Designing an antibody Fv against CutA

The target is the divalent-cation tolerance protein CutA from Planctomycetia: MKISRITFTIDNLEKGEKIASELLERRWIACVQVCAPIQSVYRWKGKMEHSKEWKFDLKTTLEGTPSVVQFIRENHSYEVPEILTEETISANPEFSQWILEECSGL

The starting Fv, numbered sequentially along each chain, is: VH: QVHLQQSGAELLRPGTSVKMSCKASGYISKRSRVGWTKQRPGHGLEWIGDINLSSGITNYNEKFKGKATLTADKSSSTAYMQFSSLTSEDSAIYYCARTDFDIVDDDLDYYWGQGTSVTVSS VL: DIILTQDELSNPVTSGESVSISCRSSKSLKSLWLKERLNWFLQRPGQSPQLLIYLVSNRASGVSDRFSGSGSGTDFTLEISRVKAEDVGVYYCQQYRGMKATFGGGTKLEIK

In silico complex, binder last:
Amino acid sequence: MKISRITFTIDNLEKGEKIASELLERRWIACVQVCAPIQSVYRWKGKMEHSKEWKFDLKTTLEGTPSVVQFIRENHSYEVPEILTEETISANPEFSQWILEECSGL
Amino acid sequence: QVHLQQSGAELLRPGTSVKMSCKASGYISKRSRVGWTKQRPGHGLEWIGDINLSSGITNYNEKFKGKATLTADKSSSTAYMQFSSLTSEDSAIYYCARTDFDIVDDDLDYYWGQGTSVTVSS
Amino acid sequence: DIILTQDELSNPVTSGESVSISCRSSKSLKSLWLKERLNWFLQRPGQSPQLLIYLVSNRASGVSDRFSGSGSGTDFTLEISRVKAEDVGVYYCQQYRGMKATFGGGTKLEIK
């Protein structure tokens, strides 16, 4: 059973938490891990930029992934947010089954 | 400003069906939903379900699954509710209400239509 | 399903008085990172409902500051100060946790 891992970054912890919490309440994701603050470094409009961000790690189904990504885009504060998706195969089939059962809102 | 216009009153016989409309004016976002609420004479408000006007995704009160069918026409910004197998207990005013909820900024707009009166009689 | 219970007011209210309307939820409305999703509506006689308060305590646009909401978890209160004739009607609480809503049974406010 394949599952989807979705990550996004944001410079406001509270906003990221609200996005993740709504997805949980809707049962569009099974869980989230909120990673400790990170230093983001990137080039933007010809300059090297530095910012403090949080990384949110979401688990959902393949089928639910487009809806989750769209929701993050609609509610993110950035014009061009980092949102990445990864299709993965869990080495623990009970975990994959649990994700399927928890993602009942789609 | 946002304005909701509901279809006119209906007088129907038991066993038939009815389809009501709710037309929303103003800007429609991807967050915009139309909810439906039943109010029988002398009774309170009972939530039936809602629909997202852009995606067509529905949510139903379990009591009304199989009884109510919610649809939307995105091009006309109109939501519809169809009730099947009408009985006298379906005689009520049916309100639509548009909601726009910004979950990040904690901002809610909530507007009600004027109601559609449905009377089911033999 | 989340059931909301509202008590009846025992007596009509004197104009200019303050009144408290209660709403109790069968399940906690607390969320880890989201405000509790509890609204208050007023339905005046012969009219559609009108939003008064959202997210427990936020007044909707154009609503008098005589209305205030409070509460947490399972217990919520709408306060109406200096009650006026225009406040007559039925007050409903509503929860909308997740994607499903329910209404309380309503509390009728009458002025003697």
């Amino acid at each position: 059973m394949k599952i989807s891992r979705i990550t996004f970054t944001i410079d406001n912890l509270e906003k990221g938490e609200k996005i993740a919490s709504e997805l949980l309440e809707r049962r569009w994701i099974a869980c989230v891990q909120v990673c400790a603050p990170i230093q983001s470094v990137y080039r933007w409009k010809g300059k090297m930029e530095h910012s403090k961000e949080w990384k949110f790690d979401l688990k959902t189904t393949l089928e639910g992934t487009p809806s989750v990504v769209q929701f993050i885009r609609e509610n993110h504060s950035y014009e061009v947010p980092e949102i990445l998706t990864e299709e993965t195969i869990s080495a623990n089939p009970e975990f994959s089954q649990w994700i399927l059962e928890e993602c009942s809102g789609l | 400003q946002v304005h909701l216009q509901q279809s006119g009153a209906e007088l129907l016989r038991p066993g038939t069906s009815v389809k009501m409309s709710c037309k929303a004016s103003g800007y429609i976002s991807k967050r915009s939903r139309v909810g439906w609420t039943k109010q029988r004479p002398g009774h309170g408000l009972e939530w039936i379900g809602d629909i997202n006007l852009s995606s067509g995704i529905t949510n139903y009160n379990e009591k009304f699954k199989g009884k109510a069918t919610l649809t939307a026409d995105k091009s006309s910004s109109t939501a519809y509710m169809q009730f099947s197998s009408l009985t006298s207990e379906d005689s009520a005013i049916y309100y639509c209400a548009r909601t726009d909820f910004d979950i990040v900024d904690d901002d809610l707009d909530y507007y009600w239509g004027q109601g559609t009166s449905v009377t089911v009689s033999s | 399903d989340i059931i909301l219970t509202q008590d009846e007011l025992s007596n009509p209210v004197t104009s200019g008085e303050s009144v408290s309307i209660s709403c109790r939820s069968s399940k906690s409305l607390k969320s880890l990172w989201l405000k509790e999703r509890l609204n208050w509506f007023l339905q005046r006689p012969g009219q559609s409902p009108q939003l008064l308060i959202y997210l427990v305590s936020n007044r909707a646009s154009g609503v008098s500051d005589r209305f205030s909401g409070s509460g947490s978890g399972t217990d919520f209160t709408l306060e109406i100060s200096r009650v006026k004739a225009e406040d007559v009607g039925v007050y409903y609480c509503q929860q909308y946790r997740g994607m499903k809503a329910t209404f309380g049974g309503g509390t009728k406010l009458e002025i003697k």

Every structure and binding outcome here comes from computation, not experiment.

1. Q: Could you say whether VH V104E with VL R97N is predicted to favour binding? A: No, it is strongly unfavourable. In the incumbent, V104 in CDR-H3 packs against target K15 and hydrogen-bonds through its backbone to K18, while R97 in CDR-L3 forms a salt bridge with target E25. The mutant cannot be placed reliably. Charging a greasy side chain and neutralising a salt-bridge partner could each be costly.

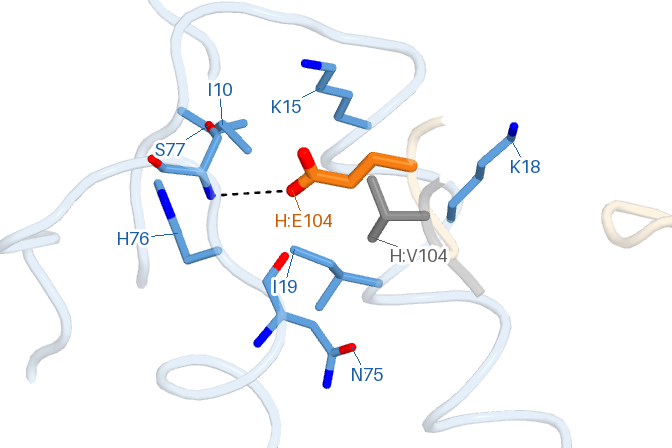
VH V104E near target K15, K18 and I19, with the old side chain gray, the new one orange and target residues blue. Only one of the repeated predictions is pictured each time, with dashes for its possible hydrogen bonds; only those that persist from model to model count as bonds in the text.

2. Q: How is predicted binding affected by VH I103Q, VH V104E and VL W33N? A: Very negatively. I103 in CDR-H3 lies against target K18, E22 and F71, and W33 in CDR-L1 covers target E17 and S21. With these and V104 all made polar, no convincing complex emerges. Even charged target residues have hydrocarbon stems, which probably prefer nonpolar neighbours.

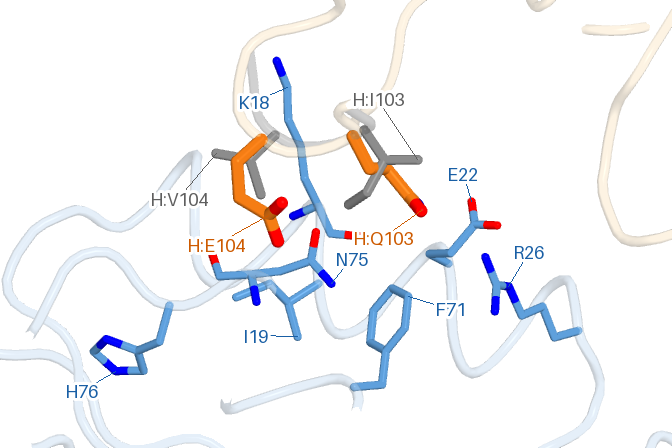
VH I103Q and V104E, laid onto the incumbent's pose, near target K18, I19, E22 and F71.

3. Q: Would the Fv be expected to bind better or worse after VL R97L and G98V? A: Worse. Leucine loses the salt bridge and only grazes target E25. Valine, replacing a glycine that hardly reached E25, packs against target E25 and R26, and VH I103 picks up target N75. The added packing apparently cannot repay the lost charge pair.

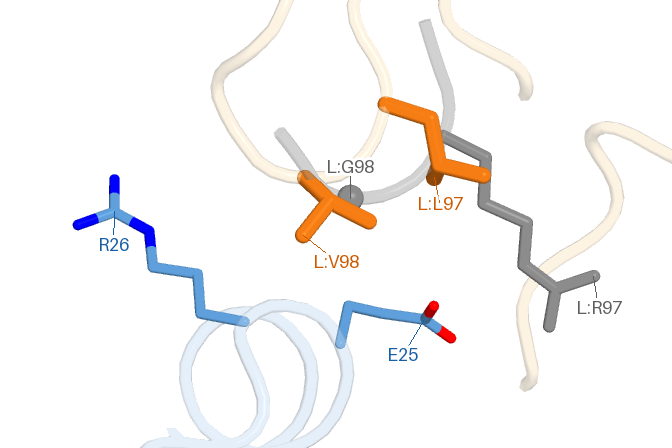
VL R97L and G98V beside target E25 and R26.

4. Q: How would VL R97Y and G98T change the modelled interaction? A: They would weaken it. Both CDR-L3 positions face target E25. Tyrosine and threonine can donate hydrogen bonds, but neither replaces arginine's positive charge. That is a plausible cause, though the mutant's placement is too uncertain to show new contacts.

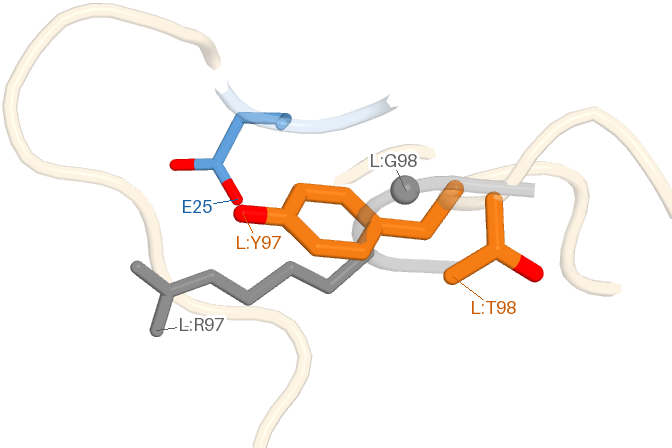
VL R97Y and G98T beside target E25.

5. Q: True or false: VH I103G, VL R97L and VL G98F make the Fv a weaker predicted binder. A: True, much weaker, with no dependable pose. Glycine removes the side chain that reached target F71, leucine again gives up the salt bridge to target E25, and phenylalanine adds a large ring where there was no side chain. Any of them could contribute.

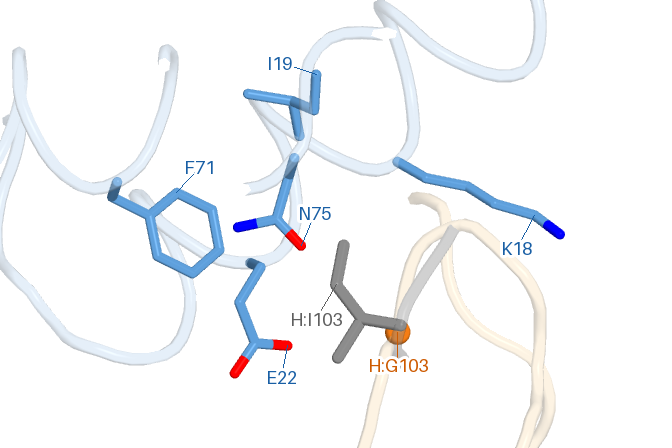
VH I103G, laid onto the incumbent's pose, near target K18, E22 and F71.

6. Q: What do VL S31D and R97V do to the computed strength of the complex? A: They weaken it greatly. S31 in CDR-L1 hydrogen-bonds to target S21, a helical turn from E25. The mutant's position is unresolved, but adding a negative charge near that glutamate while removing its positive partner could well create repulsion.

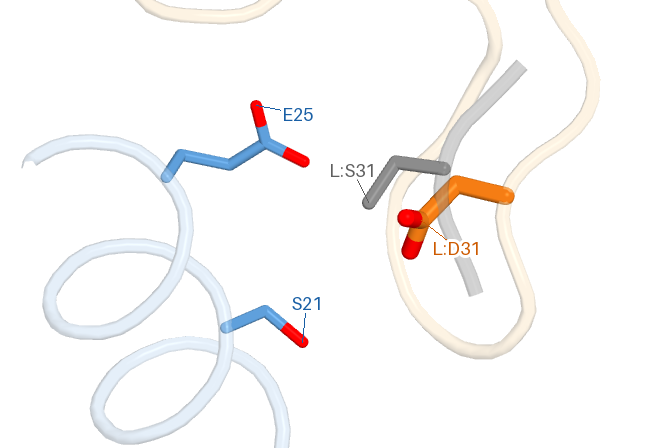
VL S31D near target S21 and E25.

7. Q: Are VH I103R and V104L predicted to be a favourable change? A: No, a very unfavourable one. Isoleucine's packing on target K18, E22 and F71 and valine's on K15 give way to no trustworthy arrangement. Arginine is the more drastic substitution, bringing positive charge beside a target lysine and an aromatic ring, but this round cannot separate the mutations.

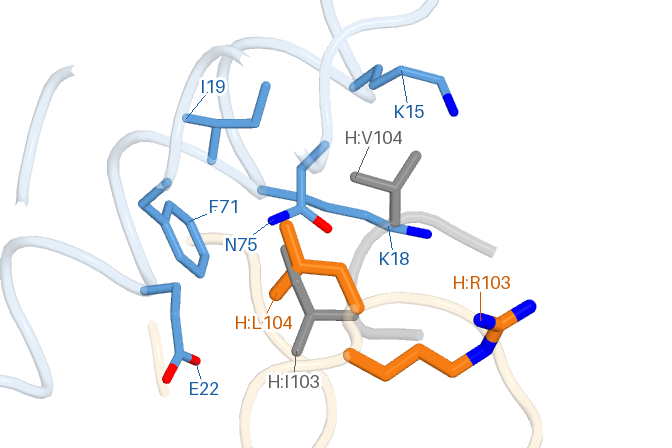
VH I103R and V104L near target K15, K18, E22 and F71.

8. Q: How is predicted binding affected by VH I103L, VL W33F and VL G98A? A: Positively, and this becomes the incumbent. L103 keeps isoleucine's partners and adds target I19 and N75. F33 covers target E17 and S21 as tryptophan did, and A98 packs against target E25 and R26. VL L34 also reaches E25, while VL S31 loses its hydrogen bond to target S21. Modest nonpolar reshaping seems to improve the fit, though no single mutation can claim the credit.

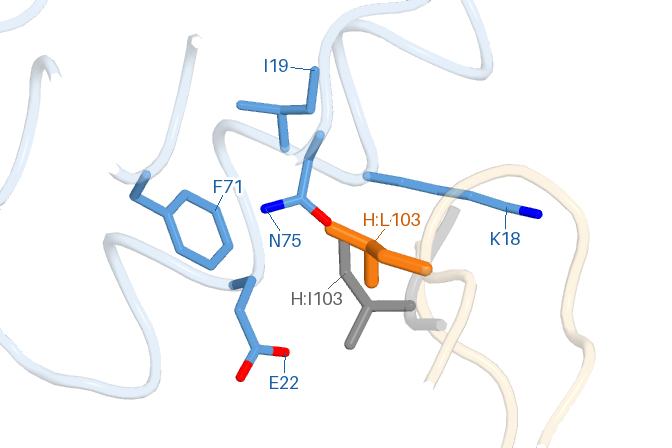
VH I103L among target K18, I19, E22, F71 and N75.

9. Q: Would the Fv be expected to bind better or worse after VL R37W and M99E? A: Far worse. R37 in CDR-L1 forms a salt bridge with target E22, and M99 in CDR-L3 rests on target R26. Tryptophan cannot keep that bridge. Glutamate might in principle pair with R26, but it also brings negative charge near the target's glutamates, and no credible pose appears.

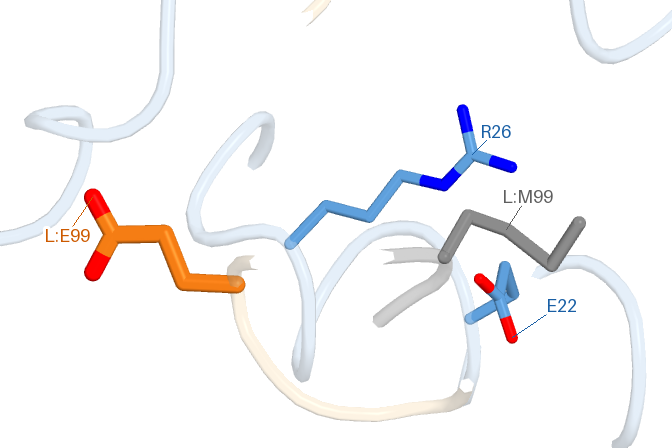
VL M99E, laid onto the incumbent's pose, near target E22 and R26.

10. Q: How would VL F33Y and L34V change the modelled interaction? A: They would weaken it sharply. Tyrosine leaves target E17 and lies against S21, L24 and E25. Valine keeps target S21 and E25 but loses leucine's contacts with K18 and E22, and VL R97 stops packing on E25. The added hydroxyl and shorter side chain together appear to shift CDR-L1 along the target helix.

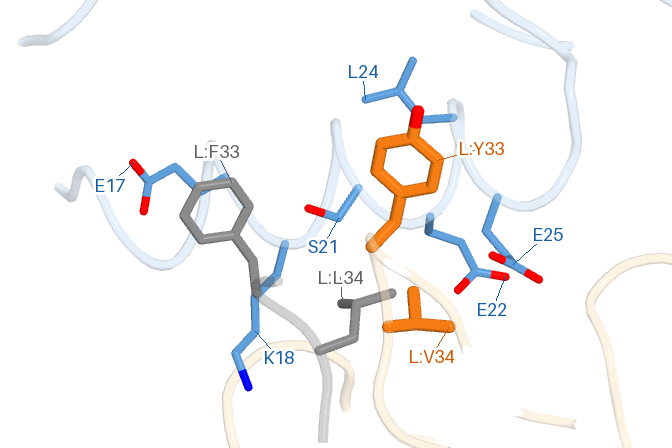
VL F33Y and L34V along target E17, K18, S21, E22, L24 and E25.

11. Q: True or false: VH V104L with VL R97K makes the Fv a weaker predicted binder. A: False, it becomes stronger and is the new incumbent. L104 keeps valine's contact with target K15 and backbone hydrogen bond to K18, and extends to I19 and the loop residue S77. K97 only brushes target E25 here but stays positive, while VH L103 loses target E22. Leucine's reach may explain the gain, which suggests that I103R was the main problem in round 7.

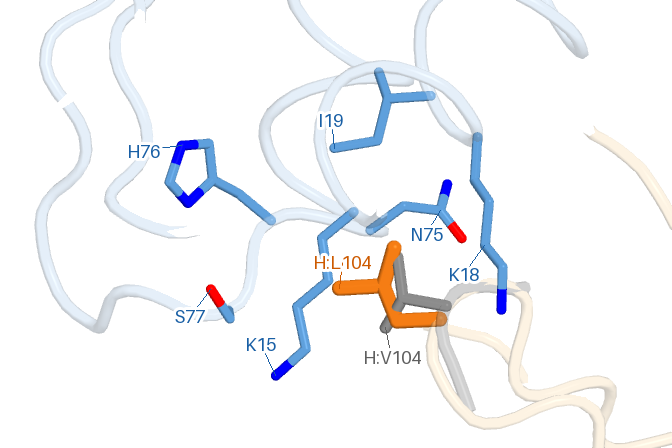
VH V104L near target K15, K18, I19 and S77.

12. Q: What do VH I57S and VL S31A do to the computed strength of the complex? A: They strengthen it, and both are carried forward. In CDR-H2, serine gives up isoleucine's packing on target Q70. VL S31, by now hydrogen-bonded to target E25, becomes an alanine that packs against it. The VL L32 backbone gains a hydrogen bond to target S21, while VL F33 loses S21 and VL L34 loses target E22. CDR-L1 may sit better, but these mixed changes do not clearly explain the gain.

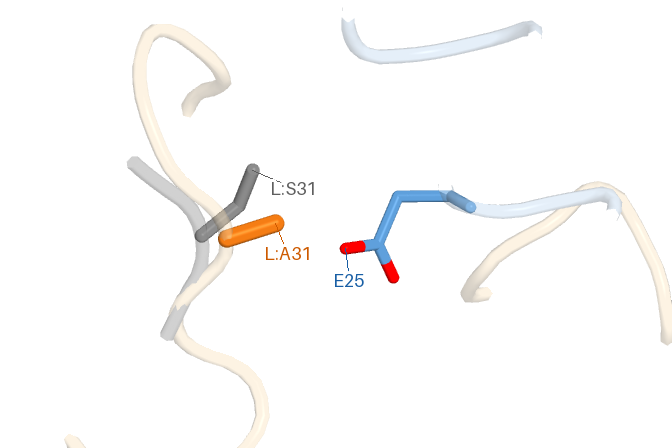
VL S31A beside target E25.

13. Q: Could you say whether VH S55I with VH L103V is predicted to favour binding? A: No, it is strongly unfavourable. Position 55 in CDR-H2 touches target Q70 either way. Leucine at 103 packs against target K18, I19, F71 and N75, whereas valine merely skims K18 and N75. The likely cause is that valine is too short to fill this space between the target's helices.

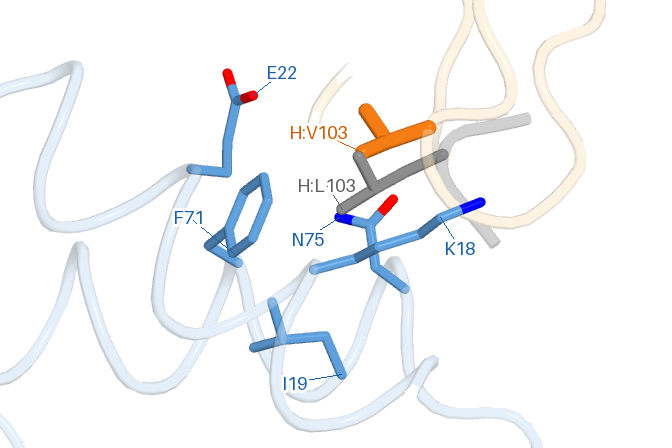
VH L103V near target K18, I19, F71 and N75.

14. Q: How is predicted binding affected by VH S32D and VL R37K? A: It isn't, really, so the incumbent stays. Neither serine nor aspartate at 32 in CDR-H1 makes lasting contact with the target. Lysine preserves arginine's salt bridge to target E22, suggesting that either positive side chain serves. VH L103 slips off target N75 with little apparent cost.

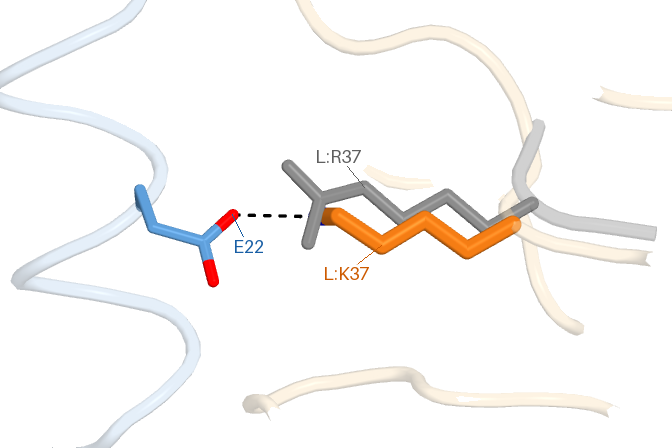
VL R37K beside target E22.

15. Q: Would the Fv be expected to bind better or worse after VH L103A, L104I and D106F? A: Far worse. A103 touches only target E22. I104 takes over L103's former partners, leaving target K15, H76 and S77 and losing the backbone hydrogen bond to K18. F106 packs against K18 but cannot keep aspartate's salt bridge with it. New hydrogen bonds form from VH R31 to target N75 and from the VL A98 backbone to target E25, while VL A31 leaves E25 and A98 leaves target R26. CDR-H3 seems to slide over, filling one site by emptying another.

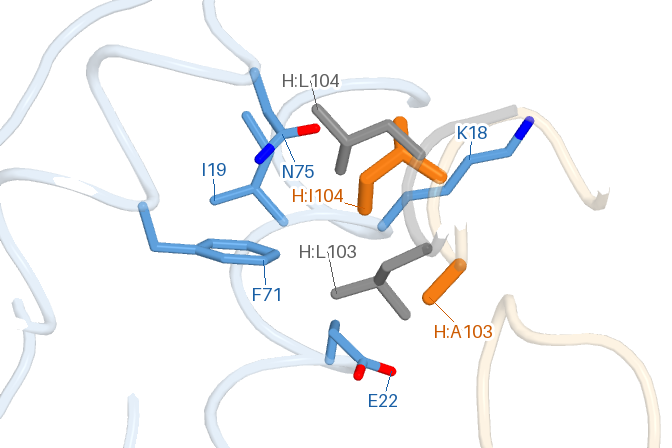
VH L103A and L104I near target K18, I19, E22, F71 and N75, with the old binder laid onto the new pose.

The best design is the one from round 12, carrying VH I57S, I103L and V104L and VL S31A, W33F, R97K and G98A. It is predicted to bind far better than the start, with moderate confidence in its interface. Its sequence is: VH: QVHLQQSGAELLRPGTSVKMSCKASGYISKRSRVGWTKQRPGHGLEWIGDINLSSGSTNYNEKFKGKATLTADKSSSTAYMQFSSLTSEDSAIYYCARTDFDLLDDDLDYYWGQGTSVTVSS VL: DIILTQDELSNPVTSGESVSISCRSSKSLKALFLKERLNWFLQRPGQSPQLLIYLVSNRASGVSDRFSGSGSGTDFTLEISRVKAEDVGVYYCQQYKAMKATFGGGTKLEIK

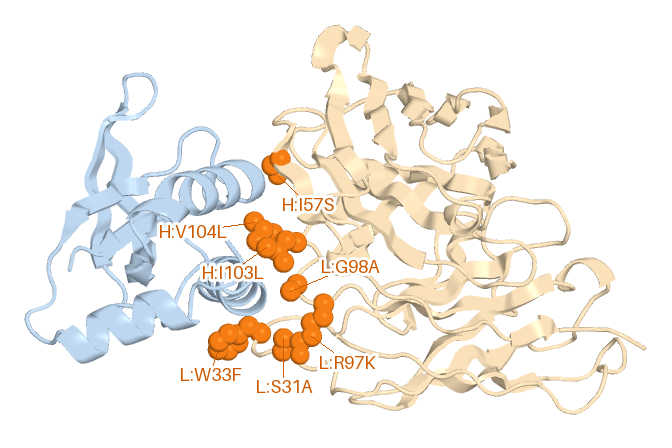
The final complex, with the target pale blue, the binder pale orange and side chains that differ from the start as orange spheres.

The predictions favour a nonpolar CDR-H3 tip flanked by charge pairs. Leucine at VH 103 packs against target K18, I19, F71 and N75, and leucine at VH 104 reaches K15, I19, H76 and S77. VH D106 pairs with target K18, while arginine or lysine suits VL 37 and 97, opposite target E22 and E25; K97 does form its salt bridge in the final model.

Along the same target helix, the favoured arrangement has VL F33 on E17, VL L34 on K18 and S21, small alanines at VL 31 and 98 against E25, and VL M99 on R26. The predictions discourage polar or charged residues at VH 103 and 104, shorter side chains at VH 103 or VL 34, added acids near the target's glutamates, and neutral replacements for the salt-bridge partners. Because every round combines mutations, these preferences for individual positions remain inferences.